# Designing a nanobody against FliS

The target is the flagellar secretion chaperone FliS from Bacillales.

Target sequence: MQNAIQQQYLKVQVETASPGELTLLLYQGMVKSLLLAKSQFAQGNFEAMNESLHKVRAIISELIITLNMDYPIANDLRQLYEFYNRYIAEFMIKRKESMLDDVLEFARGLAETWKKAISSLKTGEQHG

Starting nanobody, numbered sequentially along the chain: QVQLQESGGGLVQPGGSLRLSCAASGDISNIRVVGWYRQAPGHQRELVAVKISDVLELYTESVKGRFTISRDNARKMVYLQMNSLKPEDTAVYYCNARPPDQLRLLPPGEQYWGQGTQVTVSS

In silico complex, binder last:
């Protein structure tokens, strides 16, 4: 399900001809903050970990707010963002490490998918 | 429509500091992303710093630790604090504002540019 959403997202992004570079920066910021949170979790530094996860949730909220709802895939993507935003909050209470790994996999999947989409657009776009 | 006007450029010695300001006017309700770009003679315009809402600030490698982008929404201002200036920072600096780009077509007319302010770092 998640992989299918990511593949449809890639397809629609190529069709919109958007460079998507700013969105890629947000996804990469999520990955960076999640990697930091994972390290802080392993160290038992839960106050710092929560700070890092609040940044991840703020980035997800920005993605939800700015999502262009003119495309059908946007509904699926919004639901996925909303799910992981809640899932991070649940992790902060339960502190089950596998939940953090799930969120990191999600963020990496988005970043990798989007990076491919941007490469596709740059290859096909000709400017003088 | 959004209009941007930069100020604060000038001549400064290496190691000095400048603070660039960018005043925004018009309807800024859709402006989630602000940035600073620069263009030296004979070069393409390049990203210096970008600020995405309150959630992310990024800098080109050559200015990390020396430059800070900030935004004052109440005053409709964007700033670039430039410290430890080097001759290679010499360029025309442009303020930029744009909407988010998630599933959006971004034609050239959908982002806004200021007219630029000259920064010259020289002995």
């Amino acid at each position: 399900m998640q992989n299918a959403i990511q593949q449809q997202y890639l397809k629609v992004q190529v069709e919109t001809a958007s460079p998507g570079e700013l969105t890629l920066l947000l996804y990469q910021g999520m990955v960076k903050s999640l990697l930091l949170a994972k390290s802080q979790f392993a160290q038992g530094n839960f106050e710092a970990m929560n700070e890092s996860l609040h940044k991840v949730r703020a980035i997800i909220s920005e993605l939800i707010i700015t999502l262009n709802m003119d495309y059908p895939i946007a509904n699926d993507l919004r639901q996925l963002y909303e799910f992981y935003n809640r899932y991070i909050a649940e992790f902060m209470i339960k502190r089950k490490e596998s939940m953090l790994d799930d969120v990191l996999e999600f963020a990496r999947g988005l970043a990798e998918t989007w990076k491919k989409a941007i490469s596709s657009l740059k290859t096909g776009e000709q400017h003088g | 429509q959004v209009q941007l006007q930069e100020s604060g450029g000038g001549l400064v010695q290496p190691g000095g500091s400048l603070r660039l300001s960018c005043a925004a006017s018009g309807d800024i309700s859709n402006i989630r992303v602000v940035g600073w770009y620069r263009q030296a003679p004979g070069h393409q315009r390049e990203l210096v710093a970008v600020k995405i809402s309150d959630v992310l600030e990024l800098y080109t490698e050559s200015v990390k630790g020396r430059f800070t982008i900030s935004r004052d929404n109440a005053r409709k201002m964007v700033y670039l604090q430039m410290n430890s200036l080097k001759p290679e920072d010499t360029a025309v600096y442009y303020c930029n504002a744009r909407p988010p780009d998630q599933l959006r077509l971004l034609p050239p007319g959908e982002q806004y540019w200021g007219q630029g302010t000259q920064v010259t770092v020289s002995s």

Every structure and binding effect described here is a computed prediction, and none is a measurement.

## The CDR3 loop

Q: The nanobody's Pro107 has no consistent contact with FliS. What does Pro107Gly do?

A: Predicted affinity increases, and this mutant becomes the current lead. Gly107 only grazes target Ser18 and Pro19, but the nanobody repositions. Its Asp101 trades contacts with target Gly20, Glu21 and Leu22 for Pro19 and a hydrogen bond to Asn68. Glycine's flexibility may let the loop settle more comfortably.

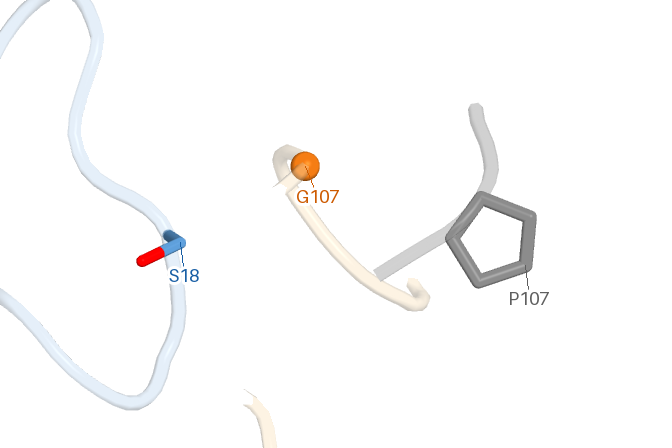
Pro107Gly near Ser18, with the old binder overlaid on the new pose, the old side chain in gray, the new in orange and target residues in blue. These views use one predicted model apiece and draw its polar contacts as dashes; a bond that most other predictions lack is treated as absent in the text.

Q: What if Gly107Leu puts a hydrophobic side chain where glycine brushes target Ser18 and Pro19?

A: The mutant scores far below the current lead. No reliable binding pose emerges, so contacts cannot explain the loss, though the loop may need glycine's compactness or freedom.

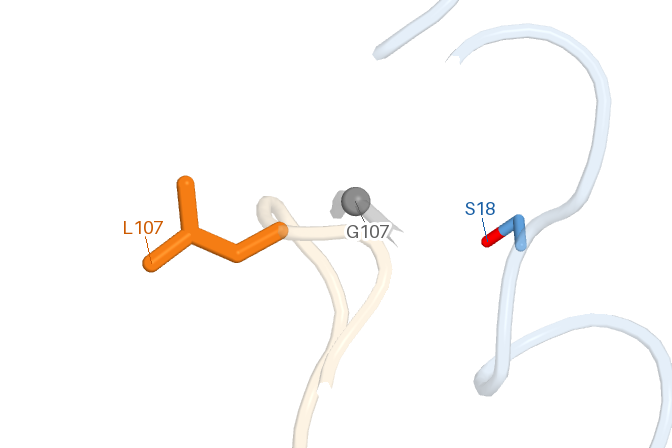
Gly107Leu beside target Ser18.

Q: The nanobody's Leu103 rests against target Leu67, Tyr71, Ile73, Ala74 and Trp114. How does Leu103Trp fare?

A: Predicted binding is greatly reduced, and the nanobody's placement becomes uncertain. This hydrophobic pocket may suit a branched leucine while leaving too little room for tryptophan's rigid rings.

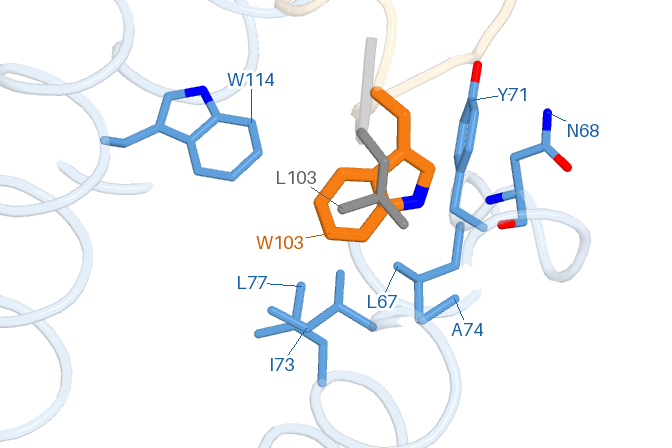
Leu103Trp with target Leu67, Tyr71, Ile73, Ala74 and Trp114.

Q: And Gly107Tyr, which brings an aromatic ring to the spot skimming target Ser18 and Pro19?

A: The modelled interface deteriorates sharply, again without a trustworthy pose. Since glycine beats proline, leucine and tyrosine, this position probably needs to stay small or flexible.

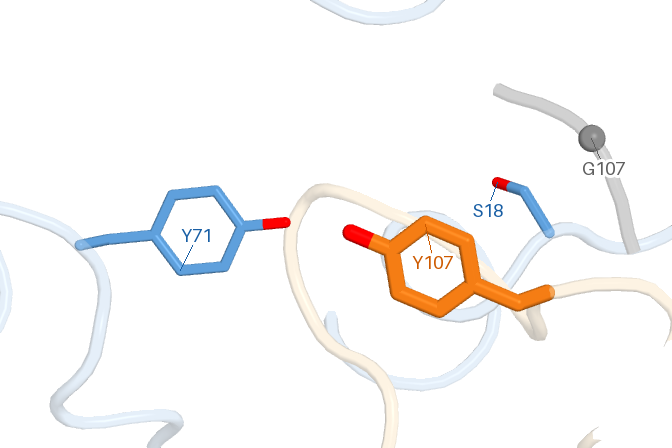
Gly107Tyr overlaid on the earlier design's pose, with target Ser18 and Tyr71.

Q: The nanobody's Pro100 leans on target Thr66. What comes of Pro100His?

A: The modelled interface improves, and the edit joins Gly107 in the current lead. His100 keeps Thr66, reaches target Leu22 and Thr23, and hydrogen-bonds to Thr23 and the Pro19 backbone. A ring that offers both surface and polar nitrogens seems to outweigh Asp101's lost packing against target Pro19 and Asn68.

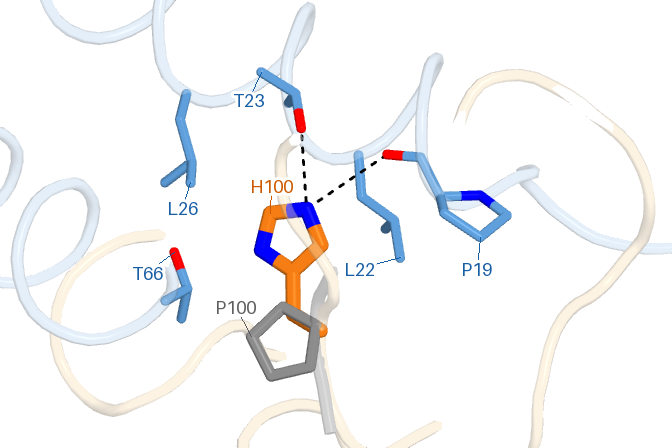
Pro100His among target Pro19, Leu22, Thr23, Leu26 and Thr66.

## CDR2 at the target's Glu62

Q: The nanobody's Ser53 touches target Glu62 and hydrogen-bonds to it. What happens with the positive charge of Ser53Arg?

A: Predicted affinity decreases. Arg53 still lies against Glu62, but the hydrogen bond disappears and no salt bridge replaces it. Arginine is probably too long to aim its charged tip at such a close neighbor.

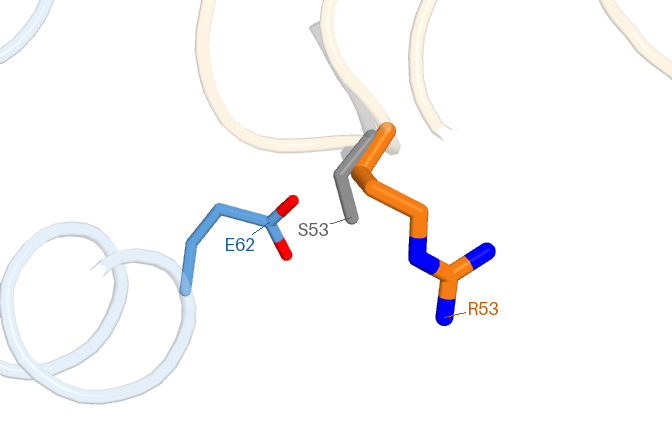
Ser53Arg next to target Glu62.

## CDR3 from its base to its tip

Q: The nanobody's Arg98 hydrogen-bonds to the backbone of target Ala17. What follows from Arg98Ile?

A: Predicted binding is heavily reduced, and the complex has no dependable arrangement. Isoleucine's side chain cannot donate a hydrogen bond, which is a plausible cause but one the model cannot confirm.

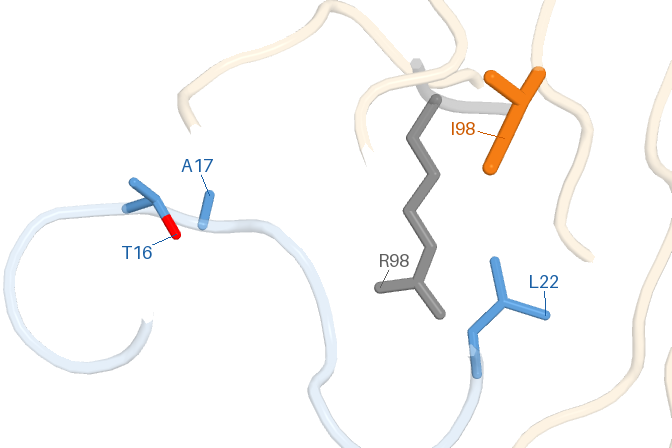
Arg98Ile near target Thr16, Ala17 and Leu22.

Q: The nanobody's His100 bonds to target Pro19 and Thr23 and contacts Leu22 and Thr66. How does His100Asn compare?

A: It scores below the current lead. Asn100 retains only Thr66, just as proline did. Polarity alone appears insufficient, and histidine's reach and shape probably matter too.

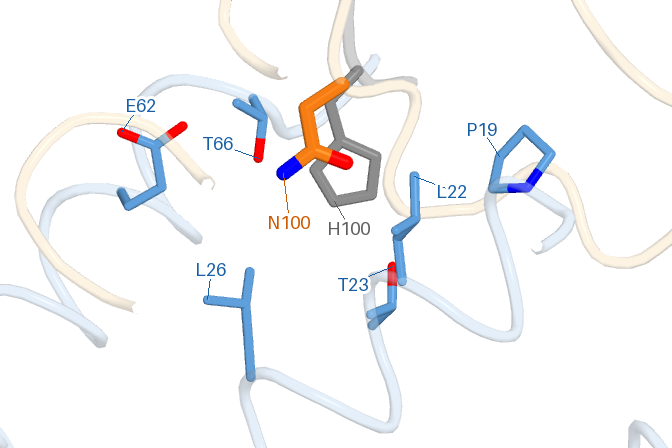
His100Asn with target Pro19, Leu22, Thr23 and Thr66.

Q: The nanobody's Leu103 now nestles among target Leu67, Tyr71, Ile73, Ala74, Leu77 and Trp114. What about Leu103Tyr?

A: Predicted affinity decreases steeply. The pose changes and Tyr103 lands outside the pocket, on target Leu22 and Thr66. The nanobody's Val55 loses target Ile59, while His100 loses its packing on Leu22 and Thr23. As with tryptophan, the ring seems a poor fit for leucine's site.

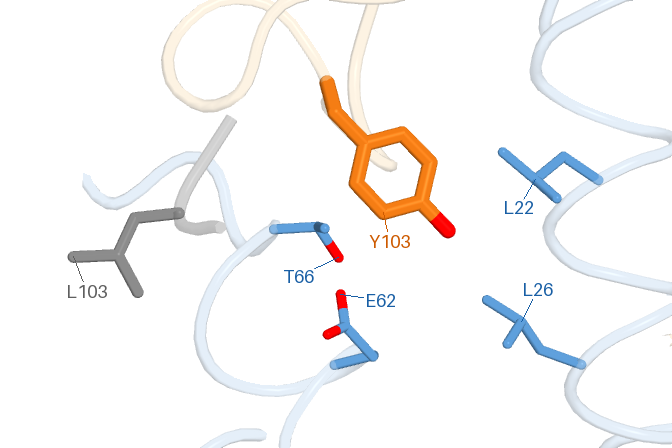
Leu103Tyr with target Leu22, Leu26, Glu62 and Thr66, the old binder overlaid on the new pose.

## The face around the target's Ala17, Leu22 and Glu62

Q: In CDR2, Ile52 makes a hydrophobic contact with target Leu26. What is the effect of Ile52Gln?

A: Predicted binding is greatly improved, so Gln52 enters the current lead. It leaves Leu26 to lie against target Glu62 and hydrogen-bond to it, a natural pairing of amide and carboxylate.

Elsewhere, the nanobody's Arg32 gains target Ile65, framework Tyr37 bonds to the Thr16 backbone, and framework Leu47 meets Ala17. Some packing is lost, between Ser53 and target Glu62 and from His100 and Gln102 to target Thr23. The gain likely reflects both the new bond and this wider reseating.

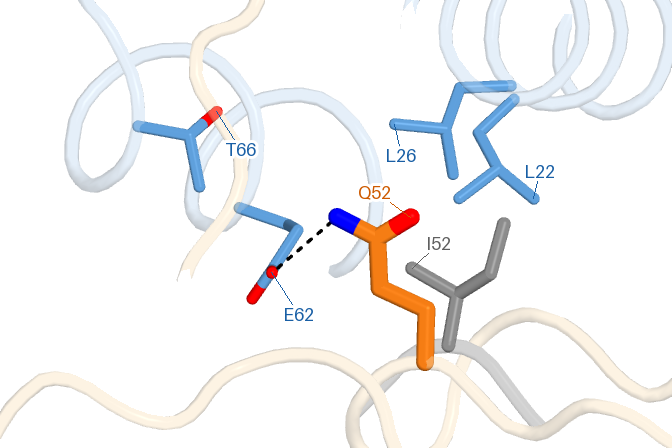
Ile52Gln with target Leu22, Leu26, Glu62 and Thr66.

Q: Nearby, the nanobody's Val50 sits against target Ala17. Where does Val50Tyr lead?

A: The modelled interface deteriorates badly. Tyr50 contacts target Leu22 instead and the nanobody moves, losing Val33's contact with Leu22 and the framework's hold on Thr16 and Ala17. The ring probably props apart surfaces that valine lets meet.

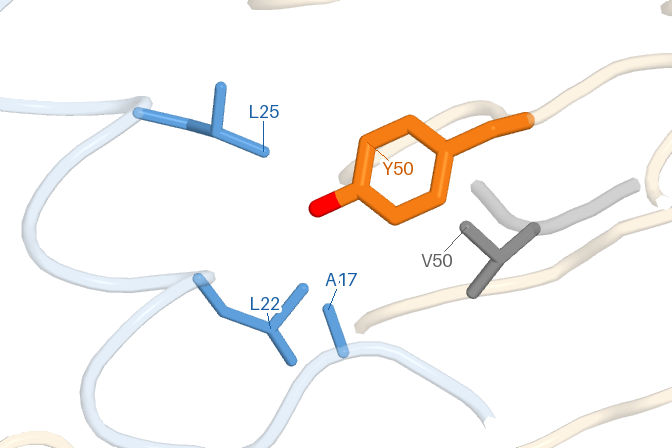
Val50Tyr among target Ala17, Leu22 and Leu25.

Q: In CDR1, Val33 touches target Leu22. What does the larger side chain of Val33Phe bring?

A: This mutant scores well below the current lead. Phe33 still touches Leu22, and the nanobody's Gln52 and His100 even gain contacts. However, Arg32 loses target Ile65 and the framework releases Thr16 and Ala17, suggesting that the bulk disturbs the wider fit.

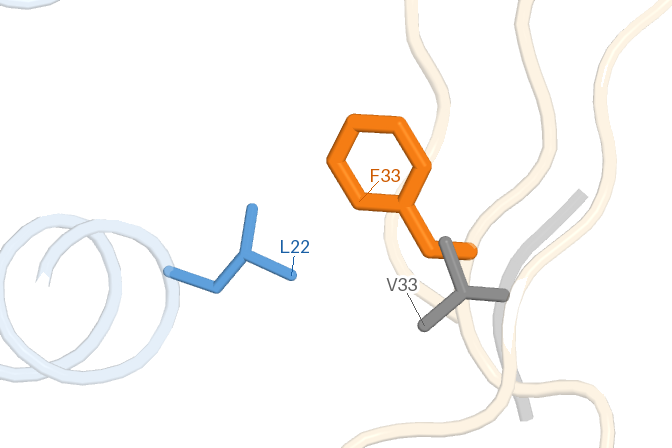
Val33Phe against target Leu22.

Q: Back in CDR3, how does Arg98Tyr fare in place of the arginine bonded to target Ala17's backbone?

A: Predicted affinity decreases. Tyr98 only skims Ala17. Although the nanobody's Asp101 gains target Asn68, Tyr37 loses its bond to Thr16 and Leu56 loses Leu26. Neither tyrosine nor isoleucine reproduces the Ala17 bond, so arginine's long, flexible donor seems to matter.

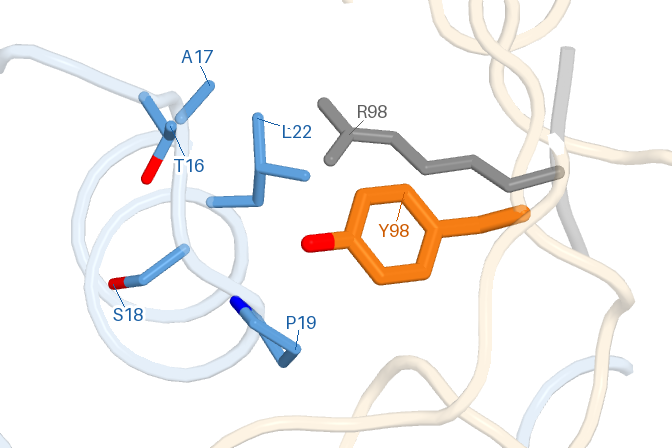
Arg98Tyr beside target Thr16, Ala17, Ser18, Pro19 and Leu22.

Q: In CDR2, Val55 lies along target Ala58, Ile59 and Glu62. What does Val55Phe change?

A: Predicted binding is sharply reduced. Phe55 touches the same residues, and the nanobody's Gln52 and His100 pick up target Leu26 and Thr23, respectively. Yet Arg32 loses target Ile65 and Leu47 loses Ala17. The ring may act as a spacer, though these modest changes hardly explain so large a drop.

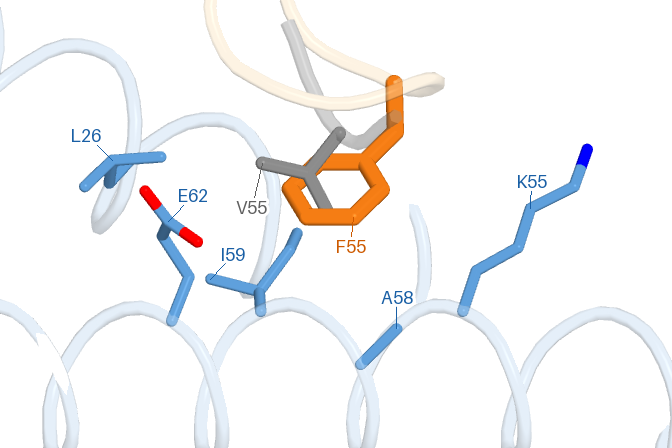
Val55Phe with target Leu26, Lys55, Ala58, Ile59 and Glu62.

Q: In CDR1, Arg32 forms a salt bridge with target Glu62 and contacts Ile65 and Thr66. What results from Arg32Tyr?

A: The mutant scores far below the current lead. Tyr32 spreads over target Leu22, Leu26, Glu62 and Thr66, but the salt bridge is gone and the nanobody shifts. Gln52 gains target Leu22, Leu25 and Leu26, while Tyr37, Leu47 and Val50 let go of the Thr16–Ala17 loop. The added hydrophobic contact apparently cannot replace the charge pair and the earlier pose.

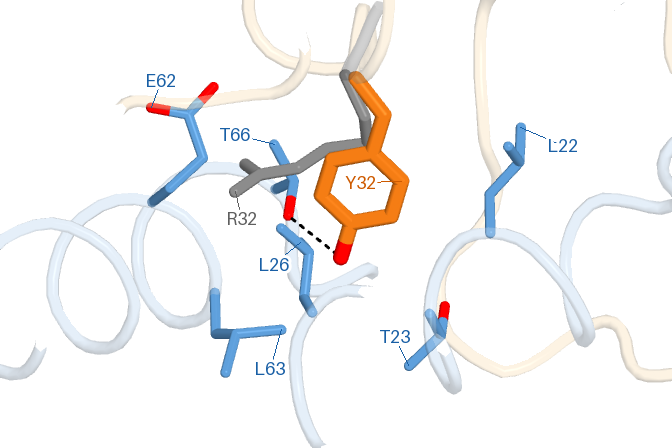
Arg32Tyr with target Leu22, Leu26, Glu62 and Thr66, the old binder overlaid on the new pose.

## What FliS wants from a binder

The best design carries Ile52Gln/Pro100His/Pro107Gly. It scores far above the starting nanobody, and its interface is modelled with confidence.

Final sequence: QVQLQESGGGLVQPGGSLRLSCAASGDISNIRVVGWYRQAPGHQRELVAVKQSDVLELYTESVKGRFTISRDNARKMVYLQMNSLKPEDTAVYYCNARPHDQLRLLGPGEQYWGQGTQVTVSS

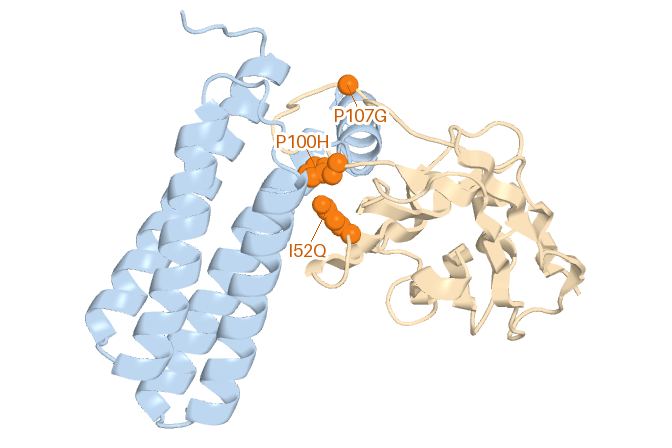
The final complex, with FliS in pale blue, the nanobody in pale orange and the side chains that differ from the start as orange spheres.

The predictions favor well-placed polar partners. The nanobody's Arg32 and Gln52 meet target Glu62 with a positive charge and an amide, His100 bonds to Thr23, and Arg98 reaches the Ala17 backbone. The unedited Gln102 adds hydrogen bonds to target Thr23, Leu63, Thr66 and Tyr81.

On hydrophobic surfaces, they favor aliphatic side chains of modest size: the nanobody's Val33 on target Leu22, Val50 on Ala17, Val55 by Ala58 and Ile59, and Leu103 against Leu67, Tyr71 and Trp114. Leu56 and Leu58 cover target Leu25, and Leu105 and Leu106 reach Leu121, though these positions go untested. Glycine does best at nanobody position 107.

The predictions argue against aromatic bulk at nanobody positions 33, 50, 55, 103 and 107, against giving up Arg32 or Arg98, and against arginine at 53. They also favor preserving the framework's approach to target Thr16 and Ala17, since contacts gained at its expense repeatedly accompany weaker predicted binding.